Review of a nanobody series against a deazaflavin-dependent nitroreductase

The target is a deazaflavin-dependent nitroreductase from Chloroflexota, and the sequence below may be only one domain of it. Every structure and every ranking in this review is computed, and no experiment stands behind any of the binding.

Target sequence: MWFNTITIWLLHSPLHGMFSGNTMVVSFTGRKSGKTYRVPVGYLRVGVTLLTVSFKRRTWWRNLRGGAPVTLRLQGKDVTAQAEVVEDEQGVVEGLKDFIGENPQARRIFGVRLGADGQLESESLQRAARDRVIVHTTMK

The site combines a greasy strand surface with an acidic rim. V46, T49, L51, V86, H136, T138 and M139 lie on strands, as does the acidic E84. Loop residues G47, V48, G66 and D88 border them, and a helix contributes Q90, G91, E94 and D98. A binder therefore meets hydrophobic ground beside four acids: E84, D88, E94 and D98.

The binder is a nanobody, numbered sequentially along the chain shown.

Starting design: QVQLQESGGGLVQPGGSLRLSCAASGTILGKYAAGWYRQAPGKERELVASILRYGSTNYAESVEGRFTISRDNVKNTLYLQMNSLKPEDTAMYYCRDKTTGSWGQGTQVTVSS

In silico complex, binder last:
């Protein structure tokens, strides 16, 4: 809890370069509360679209279902963007592959095993996808 | 840079249908994602529909069930099938490559009797 507050503060400070790697802060308005929420998340950048993996059991991404405007604190700058959520299993499978391809350590984080041929094992990949969503944020 | 050219807009009566096309050149359209947006006079541009490279789609609530986004990777073309059109669908419609950030110039859709 307080750790997230300090992380958000550092990302908005002159020292942002120390923490801006693959982490950003997503700011959005809660649909029921009307309050602003700030969530630090990892991302994979694909041009003007950033992908974030989240467990389905987390609640923050549900505010973005159906599309929502967000502000990103990204590499020391505030950027306006549109968020969308990918919930279908195949779309999530492909997003997980992209993360693992960019960062092989993510395989273990997602619980995805290697098969005997050295490729990602299909069953563990599909199981990982069923528990997760991918949030897309596309810069305006 | 990808270059995008929309077509298929026009004047149609309420309840009618139109099919918008977005032809891309220079590179593969929306390697990760592509979408249709619209802008009515005096309003901000809004997302209408998006499609990801593996076929996942999202729709604005106002168009779900009436509009269908699709793509033809052989023709490098994005489509928007618009059925049961209403006057509130009147807007300039834009194609966007959500990977490169490129926009088309837009095609006007007018729903009026």
């Amino acid at each position: 809890m307080w750790f997230n507050t300090i992380t958000i503060w550092l990302l908005h400070s002159p020292l942002h370069g120390m923490f801006s790697g693959n982490t950003m802060v997503v700011s959005f308005t809660g649909r029921k509360s009307g309050k602003t929420y700030r969530v630090p998340v990892g991302y994979l950048r694909v041009g003007v679209t950033l992908l974030t993996v989240s467990f389905k059991r987390r609640t923050w991404w549900r505010n973005l279902r159906g599309g929502a405007p967000v502000t990103l604190r990204l590499q020391g700058k505030d950027v306006t963007a549109q968020a969308e959520v990918v919930e279908d299993e195949q779309g999530v499978v492909e997003g997980l592959k992209d993360f693992i391809g960019e960062n092989p350590q993510a395989r273990r984080i997602f619980g995805v095993r290697l098969g005997a041929d050295g490729q990602l094992e299909s069953e563990s990949l599909q199981r990982a996808a069923r528990d997760r969503v991918i949030v897309h944020t596309t810069m305006k | 840079q990808v270059q995008l050219q929309e077509s298929g807009g026009g004047l149609v009566q309420p309840g009618g249908s139109l099919r918008l096309s977005c032809a891309a050149s220079g590179t593969i359209l929306g390697k990760y994602a592509a979408g249709w947006y619209r802008q009515a006079p005096g309003k901000e541009r809004e997302l209408v529909a998006s499609i990801l490279r593996y076929g996942s789609t999202n729709y604005a609530e106002s168009v779900e069930g009436r509009f269908t986004i699709s793509r033809d990777n052989v023709k490098n073309t994005l489509y928007l099938q618009m059925n049961s059109l209403k006057p509130e669908d009147t807007a300039m419609y834009y194609c966007r490559d959500k990977t490169t950030g490129s926009w088309g110039q837009g095609t006007q859709v007018t729903v009026s009797s």

In its modelled pose, CDR1 places Y32 on V46, L51 and D98. In CDR2, L52 covers V86 and H136, R53 forms a salt bridge with D98, and Y54 hydrogen-bonds to E94, while S50 and N58 hydrogen-bond to E84 and S56 to D88. In CDR3, R96 reaches the backbone of M139, K98 forms a salt bridge with E84, and T99 pairs backbone to backbone with V48. Framework residue L47 also rests on E84.

The first design combines Y to R at position 32 with T to H at position 99. Y32 lies against V46 and L51 and hydrogen-bonds to D98; T99 holds V48 through its backbone. The calculation strongly disfavors the pair, and the starting design remains the running best. The model offers no placement trustworthy enough to read new contacts from. One plausible factor is that R32 brings a charge to the greasy surface of V46 and L51, although the two mutations are not separated.

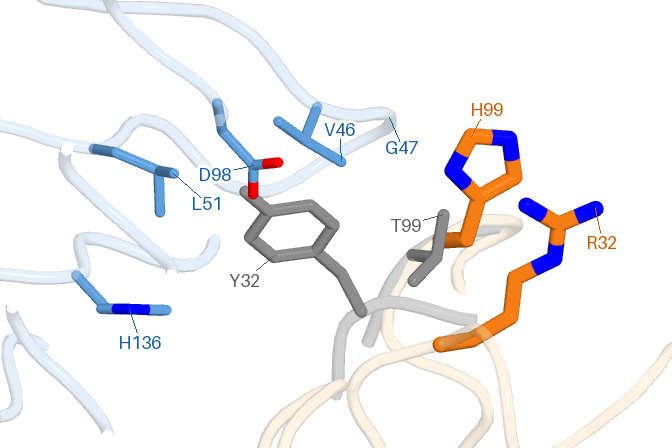
Y to R at position 32 and T to H at position 99, near target residues V46, G47, L51, D98 and H136, with the old side chains gray, the new ones orange and the target blue. Throughout, dashed lines are the polar contacts of just the one model drawn; a bond that most other predictions lack is treated as absent in the text.

Next come Y to H at position 54 and G to V at position 101. Y54 packs against E94 and hydrogen-bonds to it, while G101, in CDR3, only just reaches V48. Predicted binding is much weaker, so neither mutation is kept. Again the binder has no reliable modelled position, and the contacts cannot say which change matters more. V101 does add bulk where glycine had no side chain, which may be hard to accommodate.

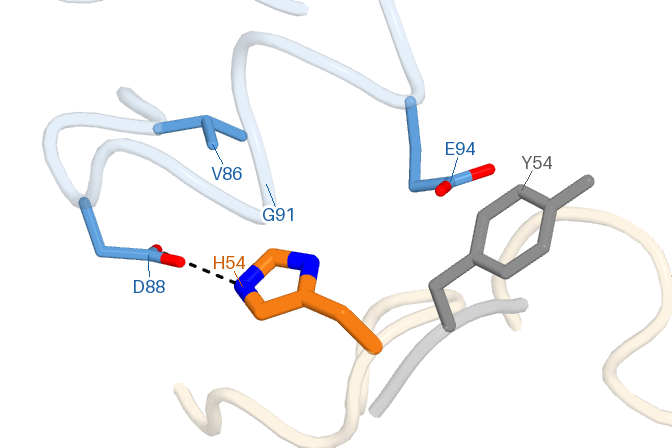
Y to H at position 54, near target residues V86, D88, G91 and E94.

Position 54 changes again in the third design, this time from Y to A, together with Y to I at position 59. Y54 still has its contacts with E94, and Y59, also in CDR2, lies at the edge of the interface near G66. This design outperforms the starting one in silico and becomes the running best. A54 gives up E94 and settles against Q90, I59 stays loosely near G66, and N58 now packs on E84. A small side chain may simply fit better at position 54, but the gain belongs to the pair.

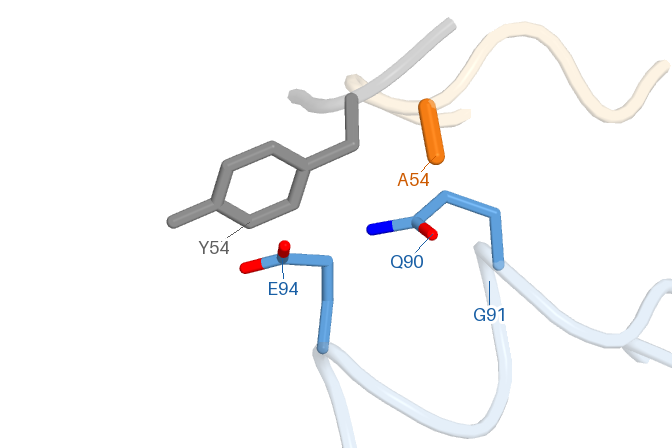
Y to A at position 54, near target residues Q90, G91 and E94.

The fourth design returns position 59 from I to Y and changes T to S at position 99. I59 has only its slight contact with G66, and T99 keeps its backbone pairing with V48. Predicted affinity drops sharply, and the running best stands. Yet S99 preserves the V48 pairing and Y59 remains near G66. Y32 shifts from D98 towards T49, a modest change that does not explain so large a loss.

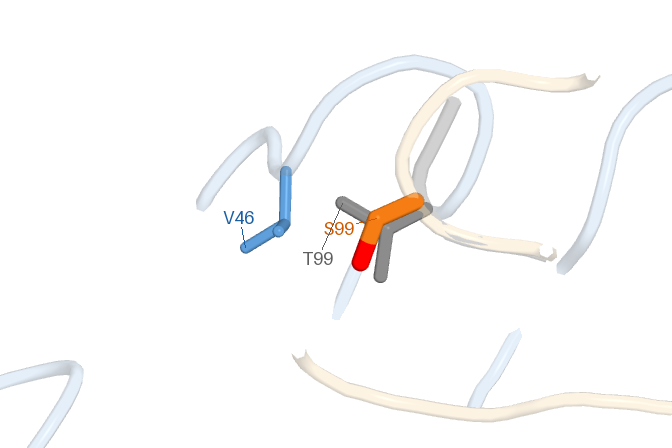
T to S at position 99, near target residue V46.

In CDR3, R to K at position 96 is paired with T to S at position 100. The R96 side chain hydrogen-bonds to the backbone of M139, and T100 makes only slight contact with V48. The design underperforms badly in silico and is dropped. With no dependable pose, its contacts are unknown. Both replacements are chemically mild, lysine keeping the positive charge and serine the hydroxyl, so simple chemistry does not account for the result.

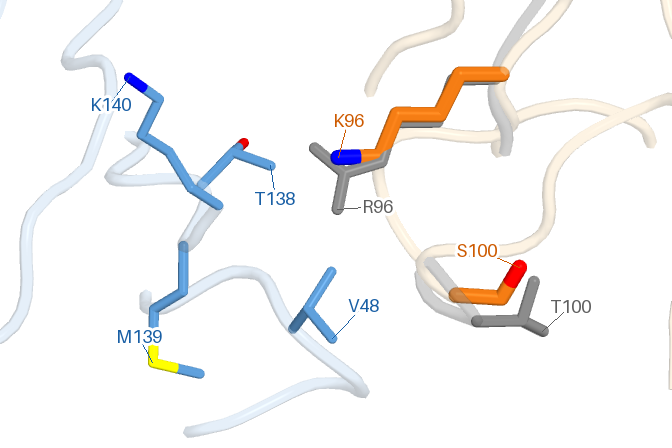
R to K at position 96 and T to S at position 100, near target residues V48, T138, M139 and K140.

The sixth design pairs L to F at position 52 with T to S at position 99. L52 sits in CDR2 over V86 and H136, and T99 is again paired with the backbone of V48. The calculation favors this design by a large margin, and it becomes the running best. F52 keeps V86 and H136 and also reaches E84; S99 retains the V48 pairing; and R53 gains a hydrogen bond to the backbone of E94. The larger aromatic ring probably covers this surface more fully than leucine did, though S99 arrived with it.

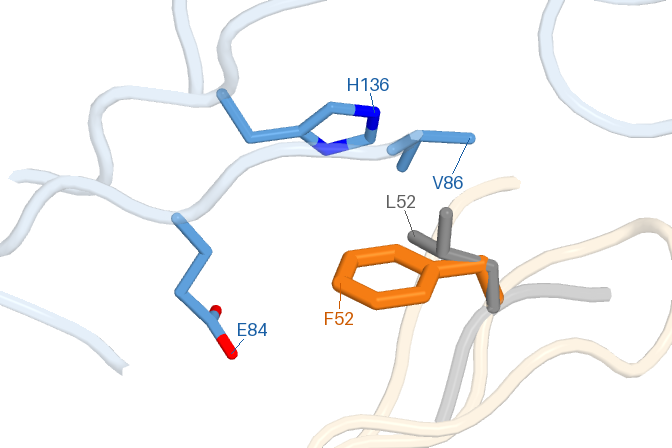
L to F at position 52, near target residues E84, V86 and H136.

From here, A to P at position 54 is tried with R to Y at position 96. A54 rests on Q90, and R96 holds the backbone of M139. The change is predicted to diminish binding severely, leaving the running best in place. Y96 still hydrogen-bonds to the M139 backbone and adds packing on T138, so the local contacts there look sound. P54, however, has no lasting contact, and neighboring R53 loses its bond to the E94 backbone. Proline's rigidity may disturb this part of CDR2, but the pairing leaves that unproven.

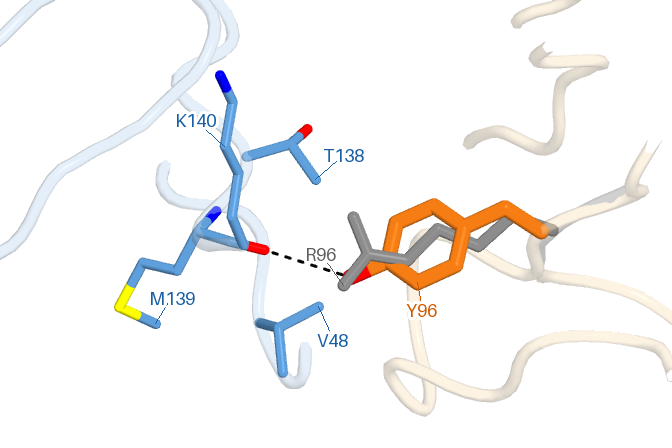
R to Y at position 96, near target residues V48, T138, M139 and K140.

Two neighbors in CDR2 change together in the eighth design: F to K at position 52 and R to N at position 53. F52 covers E84, V86 and H136, while R53 forms salt bridges with E94 and D98 and bonds to the backbone of E94. Predicted binding is far weaker, and both mutations are discarded. No credible pose emerges. Asparagine lacks the positive charge that answers E94 and D98, a likely part of the loss, although K52 changes at the same time.

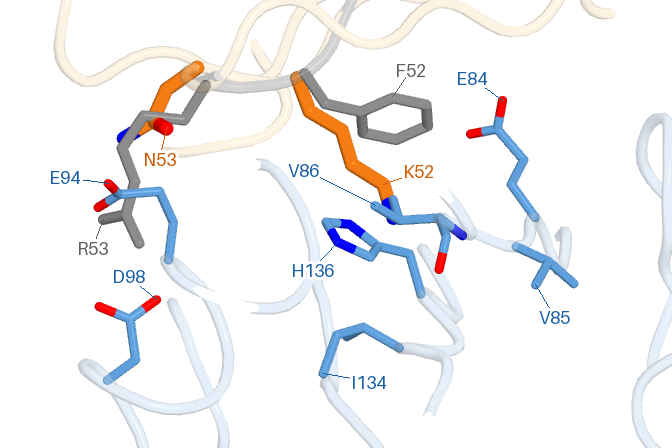
F to K at position 52 and R to N at position 53, with the variant laid onto the earlier design's pose, near target residues E84, V85, V86, E94, D98, I134 and H136.

R53 changes once more, now to T, alongside N to D at position 58. R53 has the same acidic partners, and N58 hydrogen-bonds to E84. This design is strongly disfavored by the calculation and is not carried forward. The binder adopts a different pose, in which T53 hydrogen-bonds to the target's E102 and D58 forms a salt bridge with the target's K97. Threonine, being uncharged, cannot replace arginine's salt bridges, which may help explain why the original placement is lost.

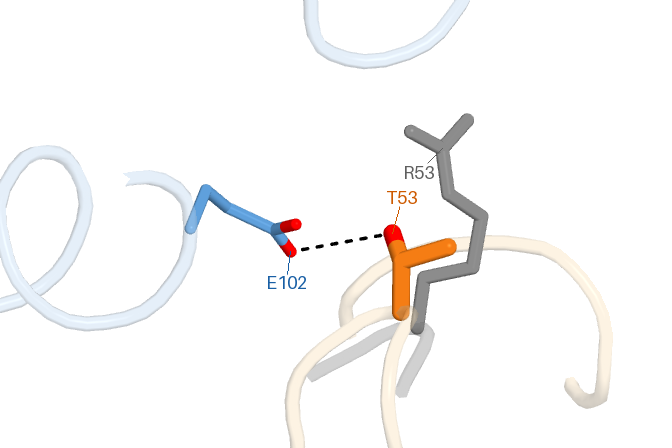
R to T at position 53, with the old binder laid onto the new pose, near target residue E102.

The tenth design takes position 52 from F to V and position 101 from G to L. F52 packs across E84, V86 and H136, and G101 lies lightly beside V48. Its predicted affinity falls far below that of the running best, which is retained. The model finds no convincing placement. Valine is smaller than phenylalanine and would be expected to cover less of the surface, but L101 also adds bulk, so the cause stays open.

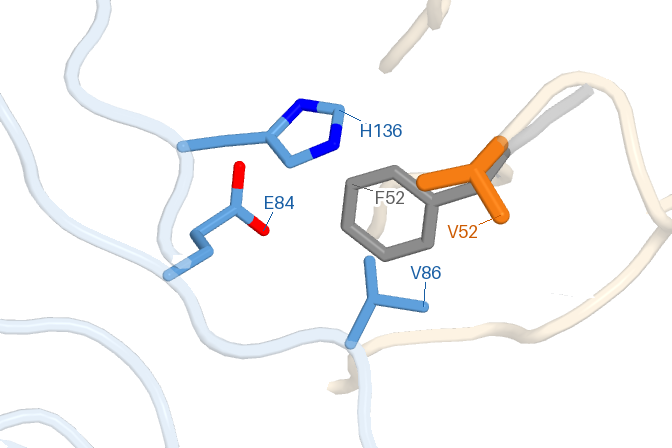
F to V at position 52, with the variant laid onto the earlier design's pose, near target residues E84, V86 and H136.

N to Y at position 58 then appears with K to L at position 98. N58 hydrogen-bonds to E84. K98 forms a salt bridge with the same acid, packs on T138 and bonds through its backbone to T49. The pair performs much worse in silico and is set aside. The pose shifts: L98 keeps T49 and T138 and adds V48, but the salt bridge is gone, and L47 and S50 also lose E84. F52 trades V86 for Q82, Y58 only skims Q82, and K31 pairs with D98. The likeliest reason is that leucine leaves the charge of E84 unanswered.

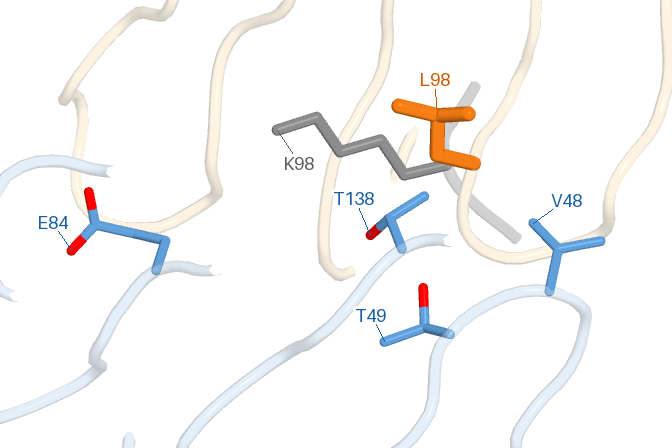
K to L at position 98, near target residues V48, T49, E84 and T138.

Another aromatic residue is tested at position 52, F to W, with S to N at position 56. F52 still spans E84, V86 and H136, and S56 packs on D88 and hydrogen-bonds to it. The calculation ranks this design far below the running best, which does not change. W52 packs only on H136, and N56 has just loose contact with D88 and G91. A54 now touches E94, while R53 loses the E94 backbone. Tryptophan may be too large to settle where phenylalanine does, though N56 could share the blame.

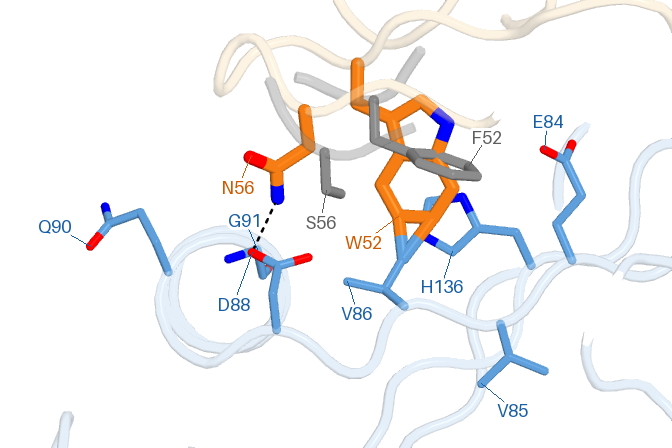
F to W at position 52 and S to N at position 56, near target residues E84, V85, V86, D88, Q90, G91 and H136.

The thirteenth design changes Y to L at position 32 and N to Y at position 58. In the running best, Y32 packs on V46 and D98, and N58 hydrogen-bonds to E84. Predicted binding is stronger, and this design takes over as the running best. L32 leaves D98 and packs on V46, T49, L51 and H136; the Y58 side chain bonds to the backbone of G66 and packs there. R53 gives up the E94 backbone. Leucine suits the greasy neighbors of position 32, but Y58 came with it, so the gain is shared.

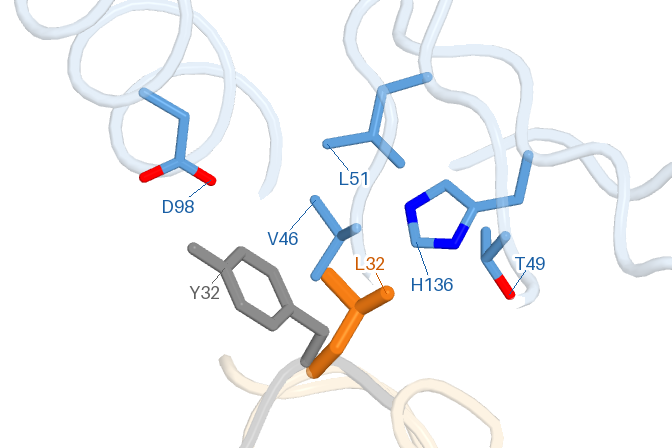
Y to L at position 32, near target residues V46, T49, L51, D98 and H136.

A to V at position 54 and G to Q at position 101 follow. A54 rests on Q90, and G101 has its usual light touch on V48. The pair is predicted to weaken binding greatly, and the running best holds. As no pose can be trusted, the contacts give no explanation. Both replacements are bulkier than the originals, which may be the difficulty.

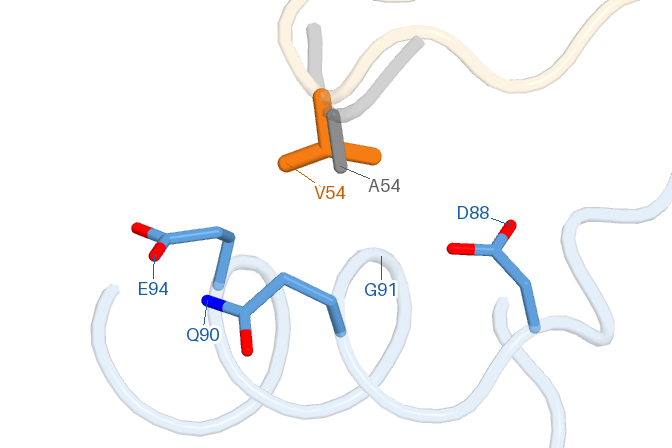
A to V at position 54, with the variant laid onto the earlier design's pose, near target residues D88, Q90, G91 and E94.

Y to S at position 58 is combined with T to L at position 100. Y58 packs on G66 and bonds to its backbone, while T100 brushes V48. Predicted affinity is essentially unchanged, so the running best is kept. S58 has only faint contact with G66 and E84, and L100 stays near V48. Perhaps Y58's contacts contribute little, or L100 makes up for their loss; the pair cannot tell these apart.

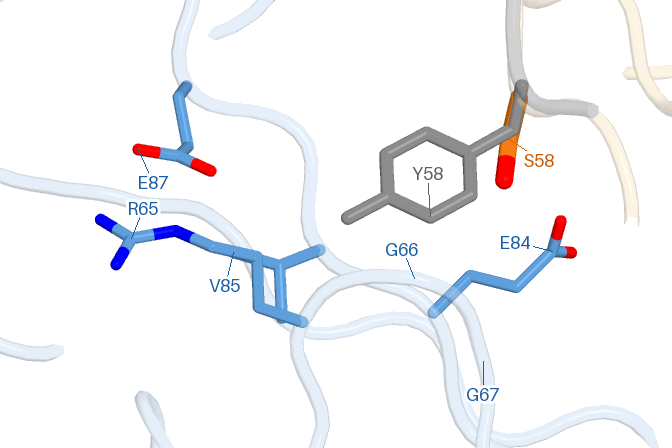
Y to S at position 58, near target residues R65, G66, G67, E84, V85 and E87.

The overall best is therefore the thirteenth design, predicted to bind far better than the starting one. It carries L32, F52, A54, Y58, I59 and S99, and its modelled interface is confident.

Final design: QVQLQESGGGLVQPGGSLRLSCAASGTILGKLAAGWYRQAPGKERELVASIFRAGSTYIAESVEGRFTISRDNVKNTLYLQMNSLKPEDTAMYYCRDKSTGSWGQGTQVTVSS

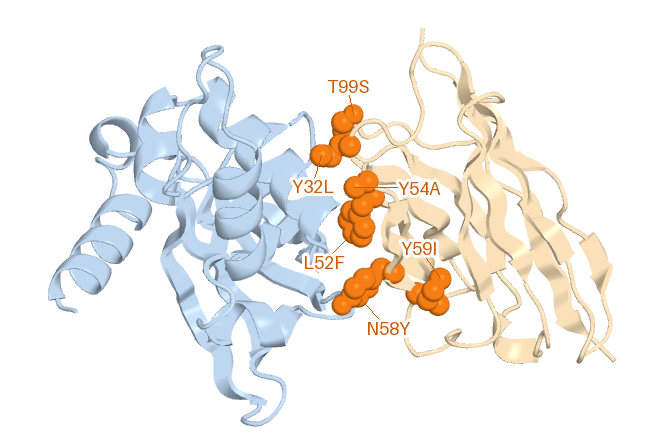
The whole final complex, with the target pale blue, the binder pale orange, and the side chains that differ from the start shown as orange spheres.

For this target, the predictions favor a greasy center held in place by positive charge. Position 52 carries much of the interface and favors phenylalanine over V86 and H136; leucine served in the starting design, while lysine, valine and tryptophan all appear in losing pairs. Position 32 favors leucine against V46, T49, L51 and H136. Tyrosine is workable there, but arginine fared badly alongside H99.

The acids call for partners. R53 answers D98, and both uncharged replacements came in designs that lost heavily. K98 answers E84, and its change to leucine cost that salt bridge. S50 and L47 support the same acid, and S56 serves D88; N56 lost that hydrogen bond in a poor pair.

Elsewhere, small is the safer choice. Alanine is favored at position 54, where histidine, proline and valine all sit in losing pairs. Glycine is best left at position 101, since valine, leucine and glutamine each failed there, always with a partner mutation. At position 99, serine or threonine can keep the backbone pairing with V48. R96 is worth keeping for the M139 backbone, though the failures of lysine and tyrosine there remain unexplained. Position 58 looks more forgiving: asparagine, tyrosine and serine all occur in well-ranked designs, while aspartate appears only in a poor one. At position 59 isoleucine is the better-supported choice, but its contacts are too slight to show why.